# Side-chain requirements of a minibinder against an actinomycete acetyltransferase

The target was an acetyltransferase from Actinomycetes, or possibly one domain of it: MATHTPESASFVARVQTVMKLCAELNAAPFTDLAHRTEKLNEIFGRTVPDSLSILPPFYSDYGLHTSFGDRVFINQGCFLLDFGGITIGDRVLIGPRVTLSTSGHPVEPDERFDYITHAPIVIEDNVWIGAGATIAPGVTIGHDSVVGAGTVVAKDVPPLSVVTGTNMVERRTLNAPSSTS

The starting design was a 65-residue minibinder: SKTLREYAMETLGEADVEPEMAEDYYADLQTLVDYGAVSEEEAKEMVDWLAKTMRKIHKAAEENN

Computed backbone of the complex, before any changes:
Amino acid sequence: MATHTPESASFVARVQTVMKLCAELNAAPFTDLAHRTEKLNEIFGRTVPDSLSILPPFYSDYGLHTSFGDRVFINQGCFLLDFGGITIGDRVLIGPRVTLSTSGHPVEPDERFDYITHAPIVIEDNVWIGAGATIAPGVTIGHDSVVGAGTVVAKDVPPLSVVTGTNMVERRTLNAPSSTS
Amino acid sequence: SKTLREYAMETLGEADVEPEMAEDYYADLQTLVDYGAVSEEEAKEMVDWLAKTMRKIHKAAEENN
Repeated sequence: MATHTPESASFVARVQTVMKLCAELNAAPFTDLAHRTEKLNEIFGRTVPDSLSILPPFYSDYGLHTSFGDRVFINQGCFLLDFGGITIGDRVLIGPRVTLSTSGHPVEPDERFDYITHAPIVIEDNVWIGAGATIAPGVTIGHDSVVGAGTVVAKDVPPLSVVTGTNMVERRTLNAPSSTS
Repeated sequence: SKTLREYAMETLGEADVEPEMAEDYYADLQTLVDYGAVSEEEAKEMVDWLAKTMRKIHKAAEENN
């Protein structure tokens, strides 16, 4: 999506609306199920399944491109950045502080501010996404698979698979502190 | 009657789930139980589901080796 266009202005307006709706959802008492359901319906633009459980705080940027199957549980602190589309199947468990991001910026420095990229995320049935995981744009996680805590998933996960481990960036080694005696 | 933690660690251990991974799964489920999103019995059923899934994964790996 090109920046500084009528389309991008409409997207920004929706993001601001969703930020407000999420703030209202997150401030509501958890036990007020009718109010919480009403806010979830407004965020996602449809009647959510009765079986959906989302623990606050919850965040999204668009809301209208997410769909849920039956018995989906989303733990605290999750971000569903769904402009590019998020499809979640049945019996999916999403651990705390998980990010599903369908958008990115151009990798070329000269293009960095010219447009936003999108690609859909698909989470198939019976998937468990461990705490703190990050799911990159365009990823499909196959049914019955497990994403270990803290994992960065940058490519598709086949069904019936366990993927674990965090990507580590090489860091410079610091000098030992100077001895003072 | 075992606690959810005792049930999860034992059941997932029998399915050869690494202890750290089993602890993470238990922690997710316990948070859902604490907030009333699922019952303790539903959480134990979710433990059974993961154990079954892990046994399927391990069996598939053995047949491919």

The site combined strand residues of the target, including L93, W128, V146 and V162, with neighbouring loops. From the binder's second helix, M21, D24 and Y25 lay against target W128, D28 hydrogen-bonded to that tryptophan and to target N75, and T31, L32 and Y35 met the loops. The third helix ran from target F73 to target L160.

All structures and effects on binding described here came from computation, not experiment. Each candidate was compared with the reference, the best design up to that point. Mutations always refer to binder residues.

## The tryptophan and its flanking surfaces

The first candidate, D24V+M46F, sent computed binding sharply down. In the reference, binder D24 rested on target W128, and binder M46, in the third helix, on target F73 and L93. Valine is a poor helix former and phenylalanine is more rigid than methionine, so either might have upset the fit. No reliable pose emerged to distinguish them.

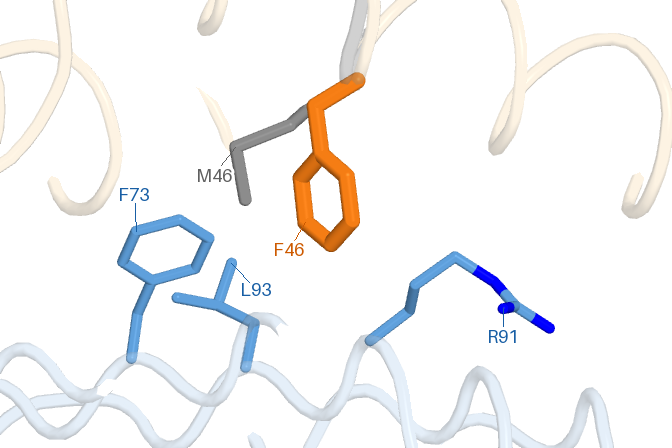
M46F overlaid on the reference pose near target F73, R91 and L93, with the old side chain gray, the new one orange and target residues blue. These views use one predicted model apiece and draw its polar contacts as dashes; some don't hold up in repeat predictions, and the text doesn't count them.

With M21Q+D28E, computed binding also fell steeply. Binder M21 had covered target W128 and V146, a nonpolar patch that a glutamine amide would probably suit less well. Glutamate kept the charge of D28 but lengthened a side chain already within reach of its partner. The candidate could not be placed with confidence.

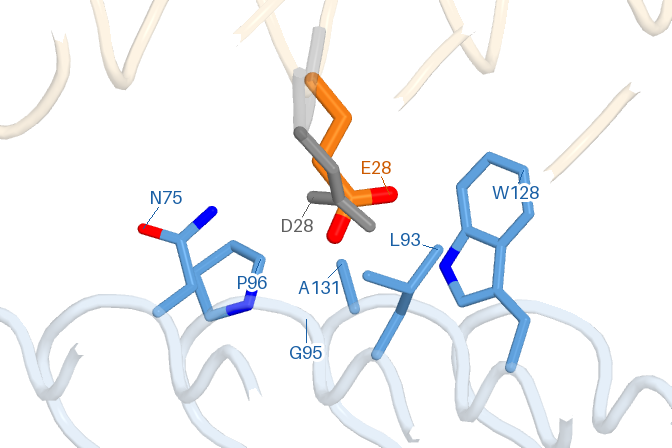
D28E among target N75, L93, G95, P96, W128 and A131.

M21W+M46I brought another large drop in computed binding. Both positions stayed hydrophobic, yet the predicted complex became uncertain. Methionine can bend to follow a surface, and a bulky indole beside target W128 or a branched isoleucine beside target F73 may have lacked that adaptability.

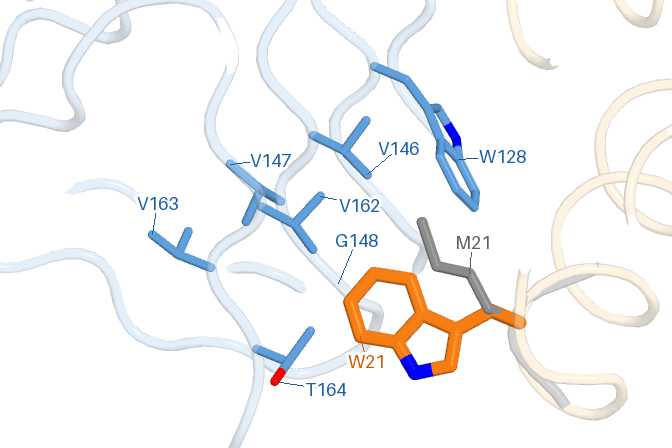
M21W superimposed on the reference pose, with target W128, V146, G148, V162 and T164.

Computed binding went far down for M21E+V38G, which yielded no dependable pose. Glutamate brought a charge to the nonpolar patch beneath binder M21. Glycine removed the side chain with which V38, in a binder loop, had touched target F73. Both changes plausibly cost hydrophobic contact.

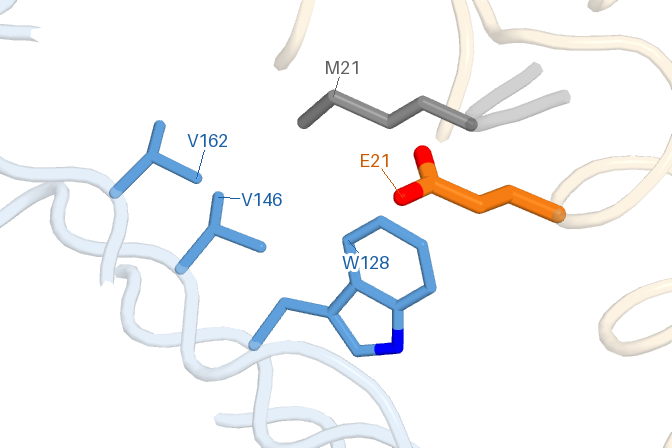
M21E beside target W128, V146 and V162.

The pair D24G+L50V lowered computed binding markedly. The original residues had met target W128 from the binder's second and third helices, respectively. Both replacements were smaller and less favourable to a helix, which may explain why no convincing arrangement was found.

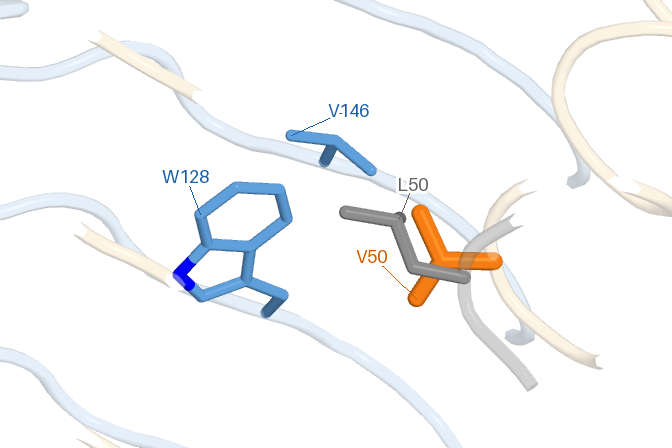
L50V with target W128 and V146.

## The loop contacts and the aromatic residues

For Y35H+W49S, computed binding was much lower, and the binder's position was unresolved. Binder Y35 had lain against target F30, L55 and Q76 and hydrogen-bonded to that glutamine. The shorter, more polar histidine might have been unable to serve both roles. Binder W49 had only grazed target N126, so serine removed little direct contact.

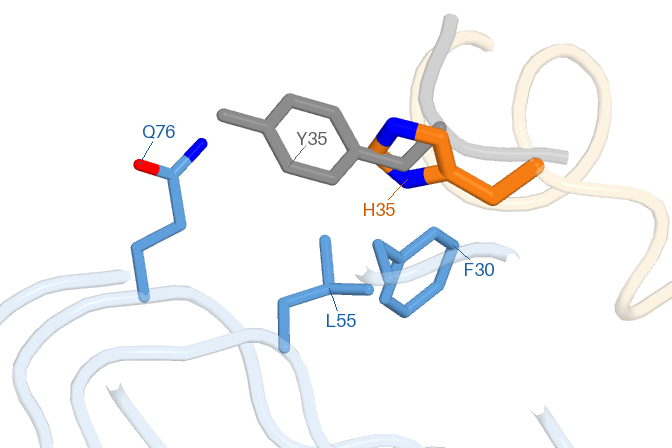
Y35H near target F30, L55 and Q76.

Y25F+W49E raised computed binding substantially and became the reference. Binder F25 kept the tyrosine's contacts with target L93 and W128 while shedding a hydroxyl, which can be costly to bury. In the third helix, E49 made no persistent target contact, so the glutamate may simply have suited an exposed position better than tryptophan.

Elsewhere, binder Y35 gained contact with target P56, and binder K56 formed a salt bridge with target D144, while binder T31 and Y35 stopped packing against target Q76. Neither mutation was tested alone, and the contacts did not clearly account for so large a gain.

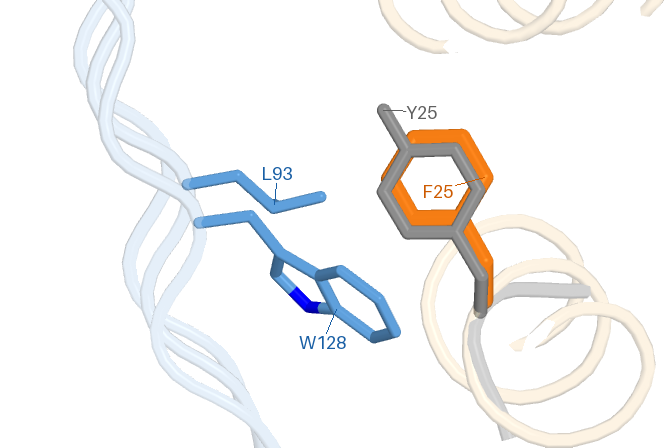
Y25F against target L93 and W128.

## The face of the second helix

D24E+D28N drove computed binding well below the new reference. Although both mutations were chemically modest, no trustworthy pose remained. Glutamate lengthened the side chain resting on target W128, and asparagine neutralised the carboxylate that had hydrogen-bonded to it. The result suggested a narrow tolerance for length or charge beside this ring.

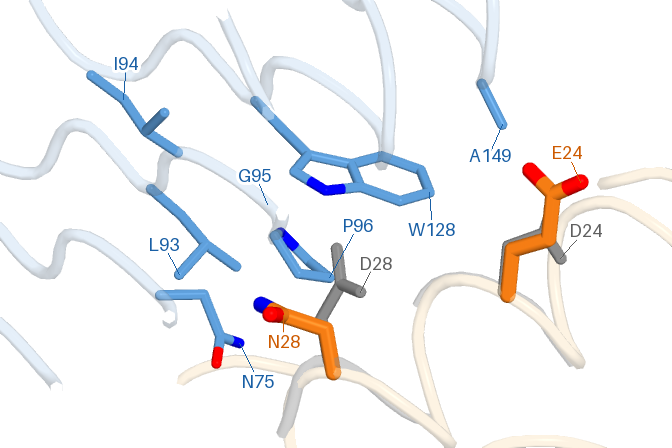
D24E+D28N laid onto the reference pose, with target N75, L93, G95, P96, W128 and A149.

A steep decline in computed binding followed M21K+K56H, with no secure placement of the binder. Lysine, like glutamate before it, put a charge at the patch formed by target W128 and V146. Histidine replaced binder K56, which had paired with target D144 and leaned on target L160, with a shorter and mostly neutral side chain. Every replacement of M21 had now fared poorly, though always alongside another mutation.

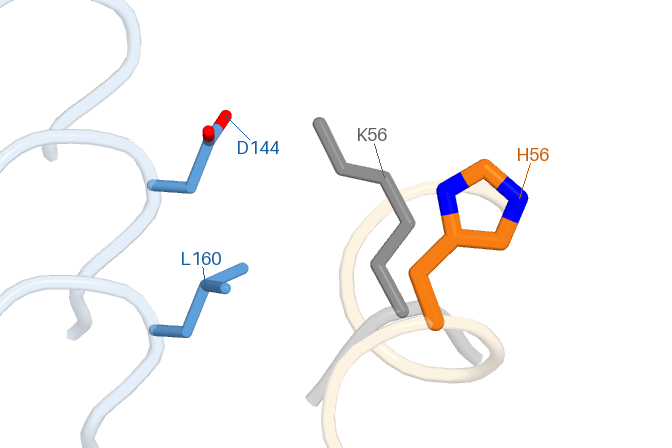
K56H overlaid on the reference pose beside target D144 and L160.

F25V+G36F cut computed binding heavily and left the complex ill defined. Valine probably could not span target L93 and W128 as the aromatic ring had. Binder G36 had no lasting target contact, but loop glycines often adopt backbone angles that are difficult for other residues, so phenylalanine may have strained the binder itself.

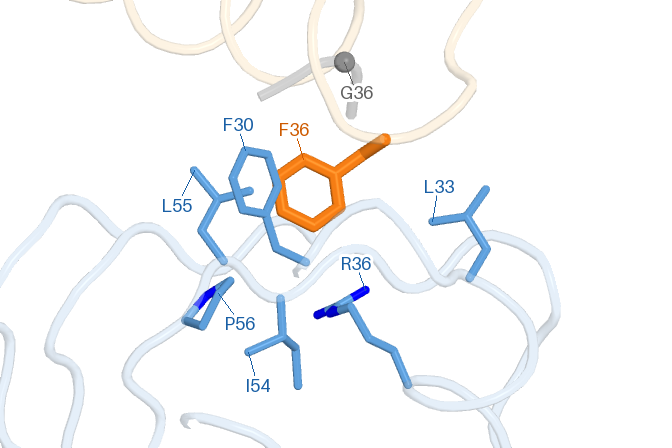
G36F with target F30, L33, R36, I54, L55 and P56.

Computed binding dropped far below the reference with D24S+L50T. As with D24G+L50V, two side chains touching target W128 were shortened together, and no credible pose resulted. Threonine also introduced a hydroxyl where leucine had offered only hydrocarbon, probably a poorer cover for the indole.

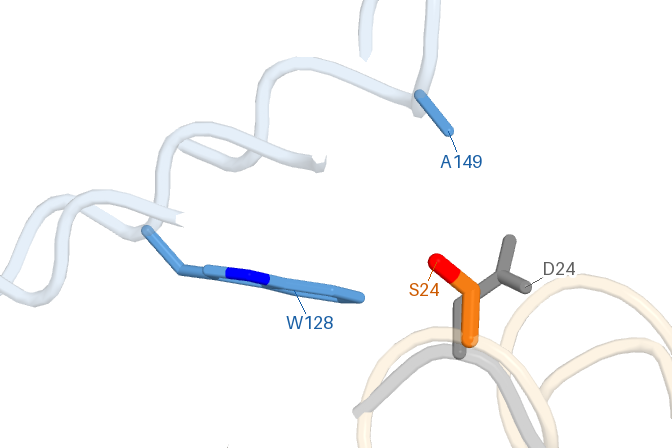
D24S near target W128 and A149.

L32A+Y35R likewise produced a large fall in computed binding, without a well-supported structure. Binder L32 had bridged target L55 and F73, which alanine was presumably too short to do. Arginine could still donate hydrogen bonds, but it replaced the tyrosine ring with a charged group over the nonpolar target residues F30, L55 and P56.

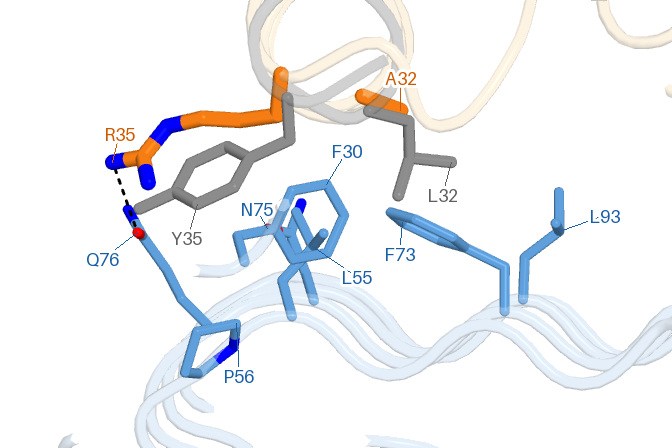
L32A+Y35R among target F30, L55, P56, F73, N75, Q76 and L93.

Under D28H+E49P, computed binding went down severely. Histidine put a ring in place of the small carboxylate between target N75 and W128. Proline at binder position 49 removed a backbone hydrogen-bond donor within the third helix and could have bent it. The pose was too uncertain to separate these explanations.

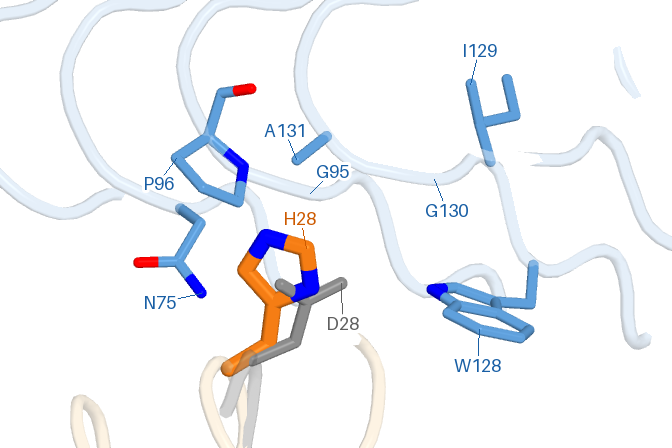
D28H superimposed on the reference pose, with target N75, G95, P96, W128 and A131.

## The third helix and its neighbours

With L50M+M54F, computed binding went clearly up, and this candidate became the reference, carrying Y25F+W49E forward. Binder M50 kept the contact that leucine had made with target W128. At binder position 54, methionine had touched target V162, whereas phenylalanine lay on target V146.

Binder M21 now reached target V162, and binder T31 and Y35 again packed against target Q76, although binder M46 lost target L93. A flexible chain beside a broad ring may have filled this hydrophobic surface more closely, but the gain belonged to the pair.

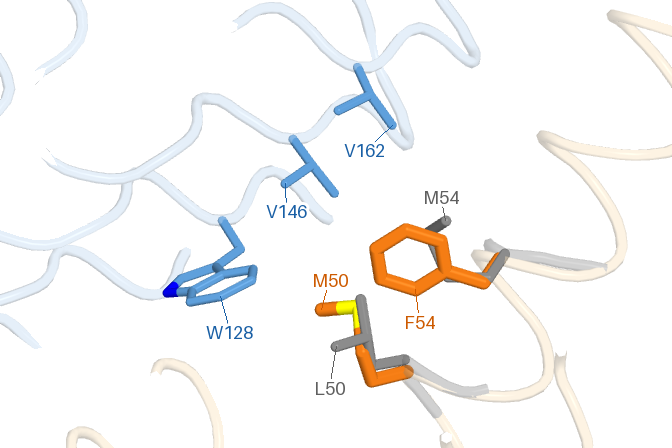
L50M+M54F against target W128, V146 and V162.

D28E+K56T lowered computed binding, though less drastically than the earlier losses. Binder E28 retained the aspartate's hydrogen bond to target W128 and its backbone hydrogen bond with target N75. It also packed against target G95, P96 and W128 and hydrogen-bonded to the backbone of target A131. Binder T56 still touched target L160, as lysine had.

Binder M46 regained target L93, while binder M21 lost target V162. The added contacts thus brought no net benefit, perhaps because the longer glutamate shifted the helix or because threonine suited the third helix poorly. The survival of the pose also suggested that D28E alone did not explain the collapse seen with M21Q+D28E, although the background differed.

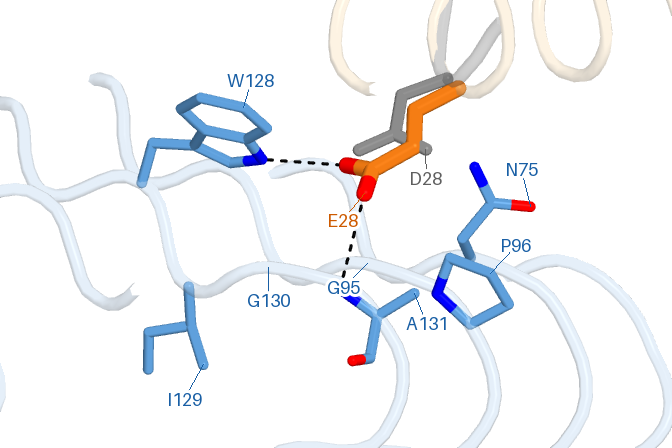
D28E with target N75, G95, P96, W128, I129, G130 and A131.

Computed binding fell a long way for F54Y+K56A, and the binding mode became doubtful. Tyrosine added a hydroxyl to the ring lying on target V146, where it may have lacked a partner. Alanine removed most of the side chain that had rested on target L160.

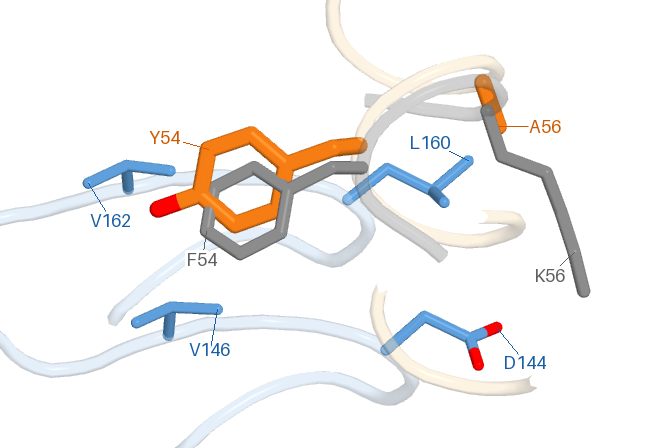
F54Y+K56A near target D144, V146, L160 and V162.

L29H+T31H took computed binding sharply down and gave no reliable complex. In the second helix, binder L29 had only brushed target L93, so it may have mattered more to the binder's own core. Binder T31 had fitted against target N75 and Q76, where a larger imidazole might have been crowded.

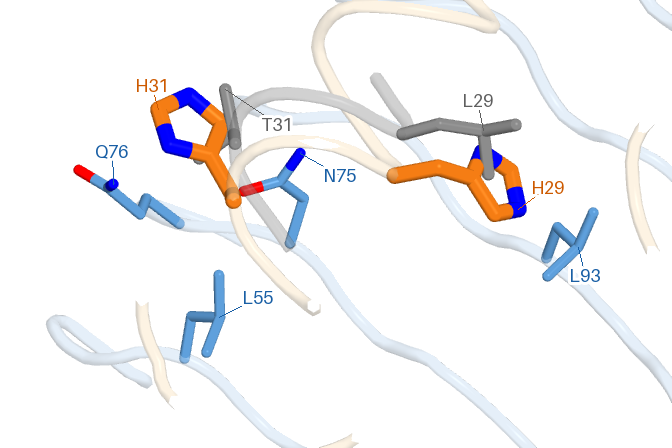
L29H+T31H beside target L55, N75, Q76 and L93.

## The interface as a whole

The best design carried Y25F+W49E+L50M+M54F, and its computed binding was far above that of the start: SKTLREYAMETLGEADVEPEMAEDFYADLQTLVDYGAVSEEEAKEMVDEMAKTFRKIHKAAEENN

Its interface was predicted with confidence. In this model, binder E49 formed a salt bridge with target R71, a contact not seen consistently when the glutamate was introduced. Binder T53 hydrogen-bonded to target N126, and binder A37 and A60 touched target F30 and L160, respectively.

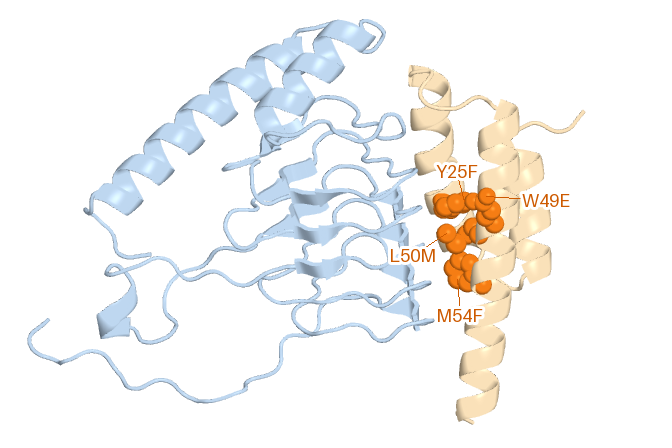
The final complex, with the target pale blue, the binder pale orange and side chains that differ from the start as orange spheres.

The predictions favoured a largely hydrophobic cover for target W128, L93, V146 and V162, supplied by flexible methionines at binder positions 21 and 50 and phenylalanines at 25 and 54. Short aspartates at binder positions 24 and 28 bordered the tryptophan, the latter hydrogen-bonding to it. Against the target's loops, the preferred binder residues were a compact T31, nonpolar L32, V38 and M46, and Y35 with both its ring and its hydroxyl. Binder E49, K56 and I57 suited the margins near target R71 and L160.

Because every mutation was made in a pair, these preferences remained inferences. The predictions argued against polar or bulky groups at binder position 21, smaller side chains around target W128 or L55, and proline or glycine within the contacting helices.